# Antibody mutations against a carboxymuconolactone decarboxylase-like protein

The target was a bacterial carboxymuconolactone decarboxylase-like domain-containing protein: MPRQTAPRALTSVAPKLVELTDDVLFGDVWERTELSPRDRSLVTVTALAALYRTEQLGFHLELALANGLTKEELGEALTHLAFYAGWPSAMTAVAQLKSIAEEPEGPNS

The starting antibody Fv, numbered sequentially along each chain, was: VH: QVQLVQSGAEVKKPGASVKVSCKASGYTSTDFFINWVRQAPRQGLEWMGMIYFQNGYTRYAQKFKDRVTMTRDTSTSTVYMELSSLRSEDTAVYYCARTPVKDEFYLTEYWGQGTLVTVSS VL: DIVMTQTPLSLSVTPGQPASISCRSSESLLSSGGNSRLYWYLHKPGQPPQLLIYLVSNLYSGVPDRFSGSGSGTDFTLKISRVEAEDVGVYYCMQFSNLRATFGGGTKVEIK

Predicted starting complex, target first:
């Protein structure tokens, strides 16, 4: 099966969707100050985890860490989510978080 | 058009520090990492770390974490990489490279011209 | 850190003939979002590195279709179906998992 391509690669099929992603989603909504980038990342990660969108979840977990959410905060959010969105979705998200957030072991550990 | 322009060549003595700059222009969003990658003579490319231009979040390679500091100045659109306690094996060309964070594929497509840092006694 | 091992260290290729470069990671690259974050770069003397292949097998814009990438897990391959003079340089694989990058040791491609 062909892999789903990056959003820019989709321009030939859905140019308006690519434009809206760049200009409206990231260029406007994510820039609005009613929620910080940190809080927006928390909303996005929980929605993607709940909907089992694993291809997009990894990227948004990385963005969440860059926006100032900690491994501990994200772990707690996913733990909370398990009781509302289901245990398997939460566990899958926690496994992705572990691989992204944890530092590799140093030579002497 | 995105461009990354680096500061000029430097000559340093062992034990000193060097601070290389990378000025970014032509971008429309601050949602990108700037990576630092070096190449010592007759050696391969080596990733040193990166900084998120939007807020200064950093991730450093384990080899360099105790000697490297990356900072940014949004008013001048410039990223800095400072390497301390220089040794002769730190002689290399140092590149900055931009990775957008708006798509999940992390394409590092734009690179600076490189900055030669020579460490000699 | 994930170690990337490239073979061979160098290739000397007759123009028009194929070339194949192998890259092996010390850990599986399958975990982040279902996509392996594996890239191929060409570094020519006097120039910055240039991106050829992203996410294992996707050809970057402007790169000739004689280049292709494949692989999964820990084993990845770059192929050049017909090497041309402009393909000379050092090829690197790079992984970018868990917000950390590492490069392979490089494969120098020369024309015989």
């Amino acid at each position: 099966m062909p892999r789903q391509t990056a959003p820019r690669a989709l321009t030939s099929v859905a140019p308006k969707l690519v434009e809206l992603t760049d200009d409206v989603l990231f260029g406007d909504v994510w820039e609005r100050t009613e929620l910080s980038p940190r809080d927006r990342s928390l909303v996005t990660v929980t929605a993607l985890a709940a909907l089992y969108r694993t291809e997009q979840l990894g990227f948004h977990l990385e963005l969440a860490l860059a926006n100032g959410l900690t491994k501990e905060e994200l772990g707690e959010a996913l733990t909370h989510l398990a009781f509302y969105a289901g245990w398997p979705s939460a566990m899958t998200a926690v496994a992705q978080l572990k691989s992204i957030a944890e530092e590799p072991e140093g030579p002497n550990s | 058009q995105v461009q990354l322009v680096q500061s000029g060549a430097e000559v340093k003595k062992p034990g000193a520090s060097v601070k290389v700059s990378c000025k970014a222009s032509g971008y429309t969003s601050t949602d990108f990492f700037i990576n630092w990658v070096r190449q010592a003579p007759r050696q391969g490319l080596e990733w040193m770390g990166m900084i998120y231009f939007q807020n200064g979040y950093t991730r450093y390679a384990q080899k360099f974490k105790d000697r490297v500091t990356m900072t940014r100045d949004t008013s001048t659109s410039t990223v800095y990489m400072e390497l301390s306690s220089l040794r002769s094996e730190d002689t290399a060309v140092y590149y900055c490279a931009r990775t957008p964070v708006k798509d999940e594929f992390y394409l590092t497509e734009y690179w600076g011209q490189g900055t030669l840092v020579t460490v000699s006694s | 850190d994930i170690v990337m091992t490239q073979t061979p260290l160098s290739l000397s290729v007759t123009p028009g003939q194929p070339a194949s470069i192998s890259c092996r990671s010390s850990e599986s690259l399958l975990s982040s979002g279902g996509n392996s974050r594996l890239y191929w770069y060409l570094h020519k003397p006097g120039q910055p590195p240039q991106l050829l292949i992203y996410l294992v097998s996707n050809l970057y814009s402007g790169v000739p279709d004689r280049f292709s990438g494949s692989g999964s897990g820990t084993d990845f391959t770059l192929k050049i179906s017909r090497v041309e003079a402009e393909d000379v340089g050092v090829y690197y694989c790079m992984q970018f998992s868990n917000l950390r990058a590492t490069f392979g040791g490089g494969t120098k491609v020369e024309i015989k």

Every structure and binding outcome described here was computed rather than measured.

## 1. Heavy Y57->F

Heavy Y57, in CDR-H2, lay against target L65 and A66. Phenylalanine was predicted to be tolerated, with no clear gain, so the starting antibody remained the working design. Both contacts persisted, suggesting that the hydroxyl contributed little.

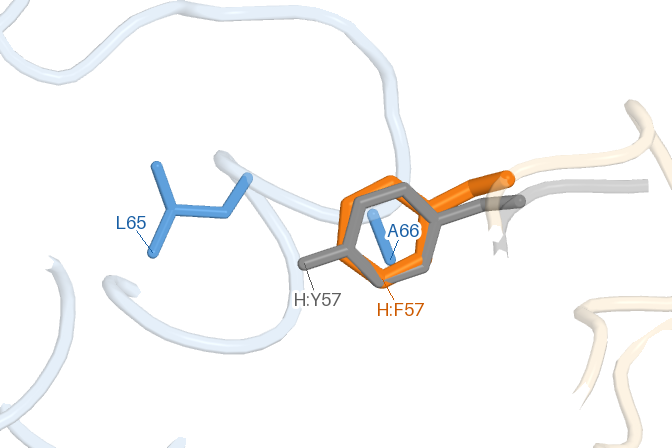
Heavy Y57->F, with the old side chain gray, the new one orange, and target L65 and A66 blue. Throughout, dashed lines are the polar contacts of just the one model drawn; the discussion ignores those that don't recur across predictions.

## 2. Heavy N55->S, heavy K102->S, light S31->F

Heavy N55 hydrogen-bonded to the target A66 backbone, heavy K102 in CDR-H3 touched target F26, and light S31 in CDR-L1 had no steady partner. Computed binding went up sharply, and this mutant became the working design.

The pose shifted. Heavy S55 kept the A66 bond, while heavy S102 and the heavy V101 backbone bonded to target T5. Heavy V2 met target M1 and heavy D31 formed a salt bridge with target R3, although heavy E104 left target F59. Light F31 made no steady contact. Engaging the target's N-terminal loop probably helped, but no single mutation could be credited.

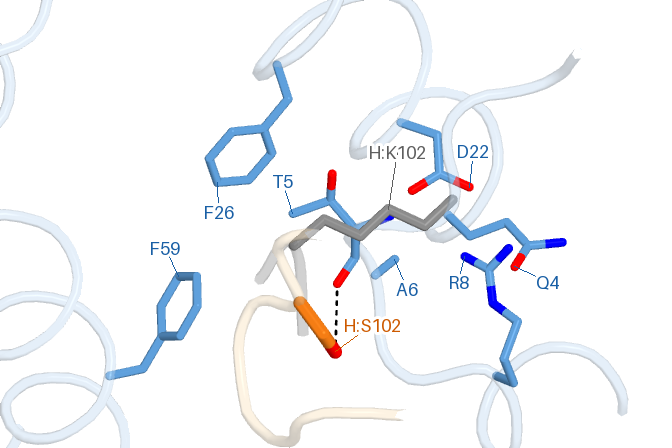
Heavy K102->S with target T5, F26 and F59.

## 3. Heavy D31->Y, light F31->T, light G33->K

Heavy D31 paired with target R3 but sat near the like-charged target E31. Light F31 lacked a steady partner, and light G33 grazed target T54 and E55. The mutant was a poorer predicted binder and was dropped.

Heavy Y31 hydrogen-bonded to target E31, light K33 touched target E55, and light T31 found no steady contact. The links to target M1, R3 and T5 gained in mutant 2 disappeared, which likely outweighed the additions.

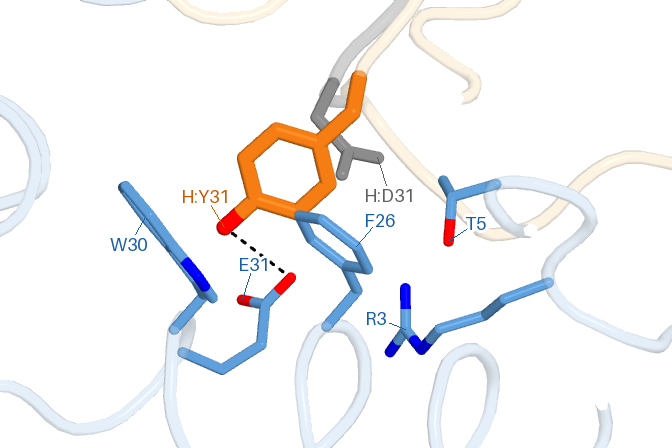
Heavy D31->Y with target R3, T5 and E31.

## 4. Heavy S55->N, light S32->N, light G33->S

Heavy S55 bonded to the target A66 backbone. Light S32 brushed target T54 and Q96, and light G33 target T54 and E55. The combination was predicted to be severely damaging and was discarded. The antibody could not be placed reliably, so contacts offered no explanation.

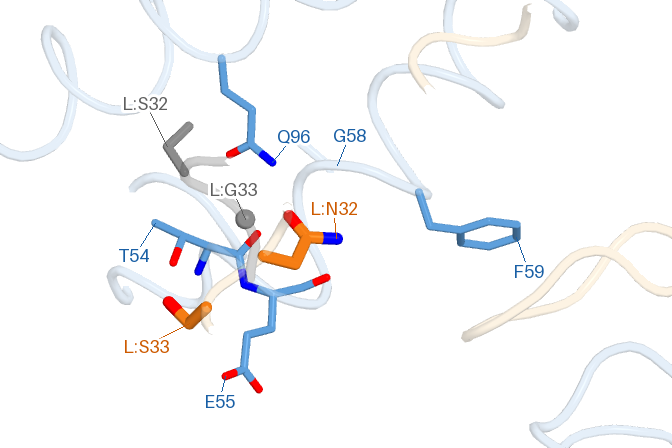
Light S32->N and G33->S, laid onto the earlier pose, with target T54, E55 and Q96.

## 5. Heavy Y57->L, heavy S102->T

Heavy Y57 covered target L65 and A66, and heavy S102 bonded to the target T5 backbone. Computed binding went down steeply, and the working design stood. No dependable binding mode emerged. Losing the flat ring or adding a branch beside the target loop may have been responsible.

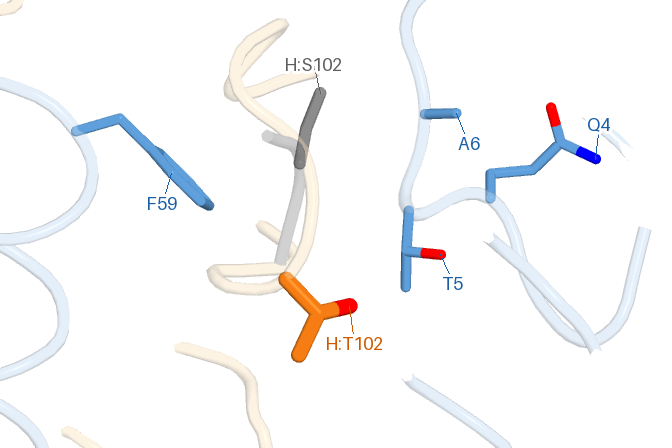
Heavy S102->T with target Q4, T5 and A6.

## 6. Heavy Y52->H, heavy E109->N

Heavy Y52 in CDR-H2 rested on target A66, while heavy E109 in CDR-H3 scarcely reached target Q4. Far inferior by the score, the pair was rejected. Its placement was uncertain. A smaller, more polar ring might cover alanine poorly, but neither mutation was tested alone.

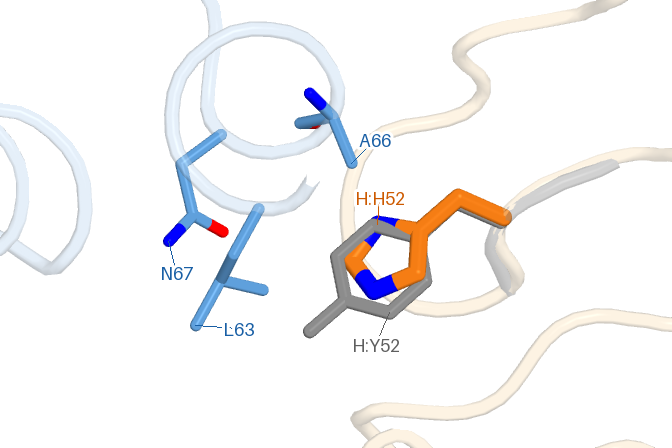
Heavy Y52->H, laid onto the earlier pose, with target L63, A66 and N67.

## 7. Heavy L107->E

Heavy L107, in CDR-H3, had no consistent target contact. The mutant was predicted to bind more weakly and was not kept. Glutamate formed a salt bridge with target R8, but the heavy V101 backbone bond to target T5 vanished. The charge pair apparently did not repay disturbing the loop.

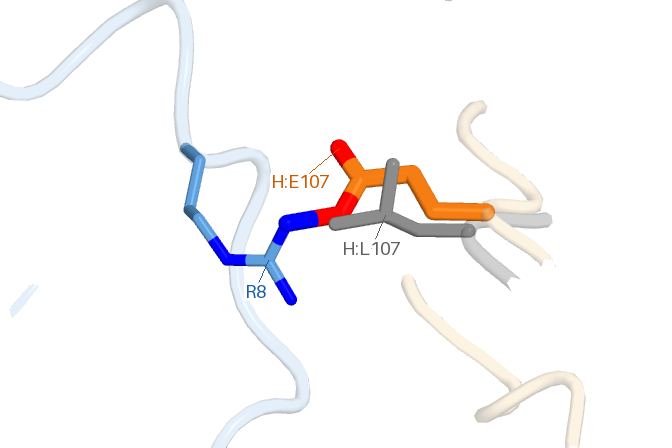
Heavy L107->E with target R8.

## 8. Heavy G26->L

Heavy G26, in CDR-H1, shared a backbone hydrogen bond with target M1. Computed binding was essentially unchanged, and glycine stayed. Leucine lost that bond, and heavy D103 replaced heavy F105 against target P7. This bond at the target's very tip seemed dispensable.

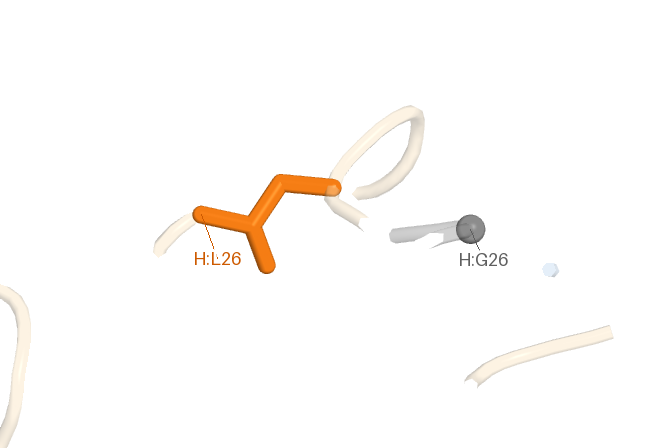
Heavy G26->L, with the old binder laid onto the new pose and no target residue near enough to draw.

## 9. Heavy Y52->W

Heavy Y52, which lay against target A66, was now mutated alone. Tryptophan gave a far poorer predicted binder, and tyrosine was retained. No trustworthy complex was obtained, but the larger ring may not have fitted beside the target helix.

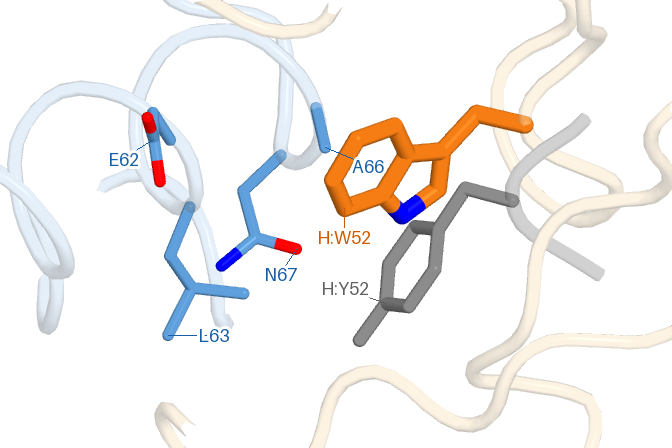
Heavy Y52->W with target E62, L63, A66 and N67.

## 10. Heavy V101->L, light G33->S

Heavy V101 touched target F59 and L63 and bonded through its backbone to target T5. Light G33 skimmed target T54 and E55. The mutant was predicted to bind more tightly and became the working design.

Heavy L101 kept valine's contacts, light S33 grazed target E55, and light S32 gained a hydrogen bond to target Q96. Some packing against target P7, E62 and S99 was lost. Leucine may have filled the hydrophobic patch better, or serine may have positioned its neighbour; their effects were not separated.

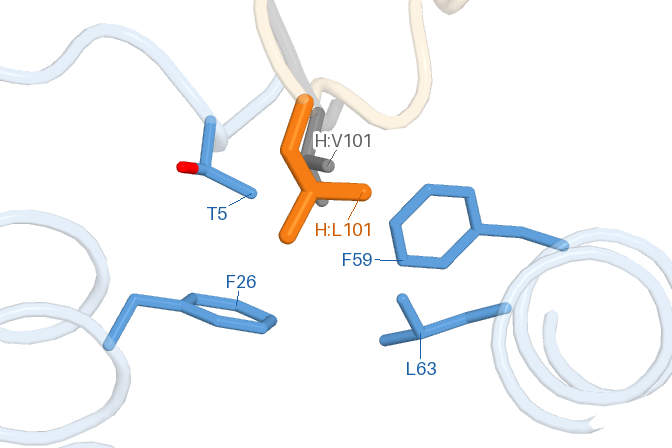
Heavy V101->L with target T5, F59 and L63.

## 11. Heavy Y57->R, light N98->L, light L99->D

Heavy Y57 contacted target L65 and A66. In CDR-L3, light N98 hydrogen-bonded to target S99 and light L99 leaned on target E62. Computed binding went far down, and none was adopted.

The mutant's position could not be established. Each mutation was a plausible cause: arginine brought charge to a nonpolar patch, leucine removed a polar side chain, and aspartate would face another acid.

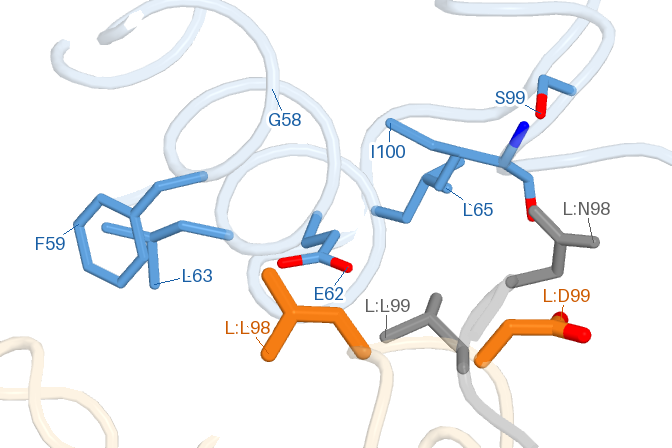
Light N98->L and L99->D, laid onto the earlier pose, with target E62, S99 and I100.

## 12. Heavy S55->V

Heavy S55 hydrogen-bonded to the target A66 backbone. Valine was predicted to be highly damaging, so serine stayed. The new side chain touched target N67 but lost the bond. Both asparagine and serine had made it, suggesting that this position needed a polar group.

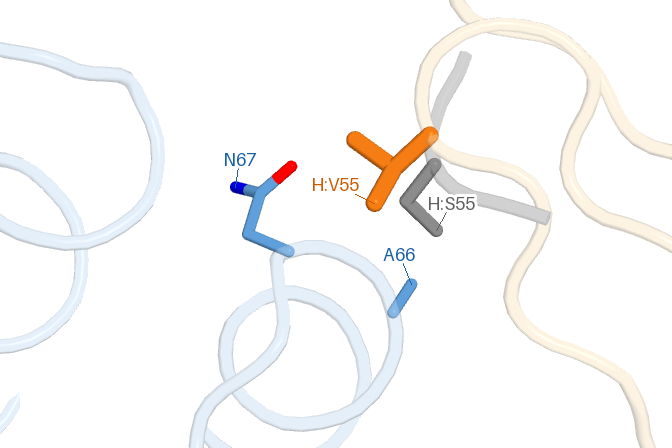
Heavy S55->V with target A66 and N67.

## 13. Heavy D103->E

Heavy D103 shared a backbone hydrogen bond with target T5 and touched target P7 and F59. Glutamate was predicted to be advantageous and entered the working design. It preserved those contacts and also nestled against T5, while heavy T28 bonded to the target M1 backbone. The extra methylene probably improved the fit without changing charge.

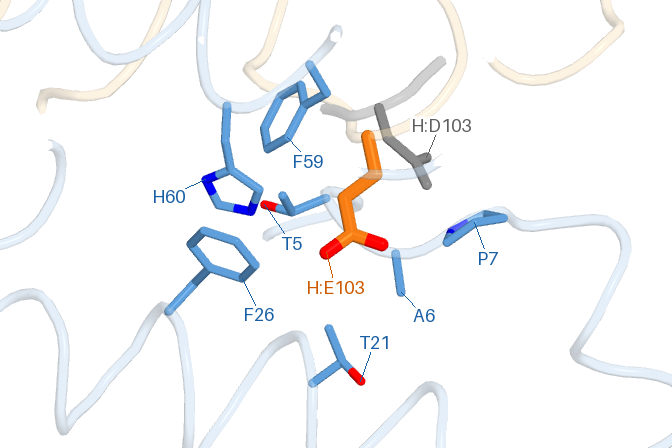
Heavy D103->E with target T5, P7 and F59.

## 14. Light S32->N, light N98->H

Light S32 hydrogen-bonded to target Q96, and light N98 bonded to the target S99 backbone and touched target I100. The mutant was inferior by the score and was set aside.

Light H98 retained those contacts, but light N32 lost the Q96 bond and heavy Y106 lost its bond to target E62. New bonds from CDR-H3 to the target T5 and R8 backbones apparently did not compensate.

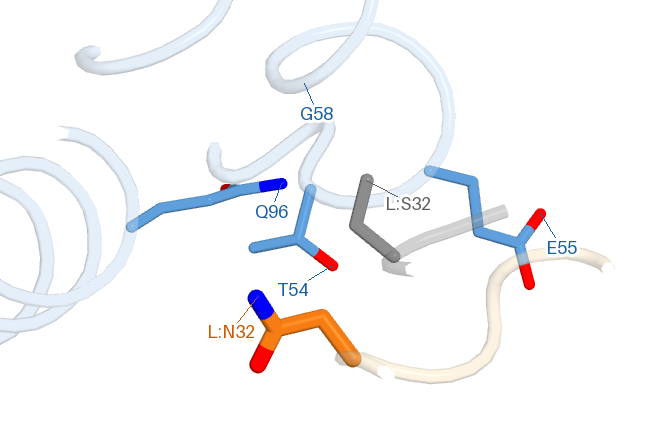
Light S32->N with target T54, E55 and Q96.

## What the predictions favored

The best design was mutant 13, a far better predicted binder than the start. It carried heavy N55->S, V101->L, K102->S and D103->E, with light S31->F and G33->S.

Its sequence was: VH: QVQLVQSGAEVKKPGASVKVSCKASGYTSTDFFINWVRQAPRQGLEWMGMIYFQSGYTRYAQKFKDRVTMTRDTSTSTVYMELSSLRSEDTAVYYCARTPLSEEFYLTEYWGQGTLVTVSS VL: DIVMTQTPLSLSVTPGQPASISCRSSESLLFSSGNSRLYWYLHKPGQPPQLLIYLVSNLYSGVPDRFSGSGSGTDFTLKISRVEAEDVGVYYCMQFSNLRATFGGGTKVEIK

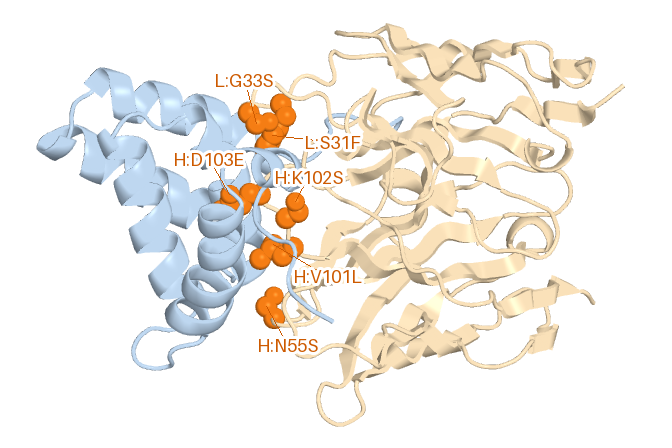
The final complex, with the target pale blue, the binder pale orange, and side chains differing from the start as orange spheres.

The predictions favored a binder that held both the target's N-terminal loop and its helix from F59 to A66. Hydrophobic heavy L101 and the longer acid at heavy 103 bridged the two, with a small serine between them, while acidic heavy D31 paired with target R3.

Along the helix, the models preferred tyrosine at heavy 52, a small hydrogen-bonding residue at heavy 55 and an aromatic ring at heavy 57. Heavy Y106 and light R37 supplied polar partners for target E62, and light F31 ultimately lay against target G58, F59 and E62. Polar light S32 and N98 engaged target Q96 and S99.

The clearest predicted liabilities were tryptophan at heavy 52 and valine at heavy 55. New contacts gained at the expense of the hydrogen bonds to target T5 were also disfavored.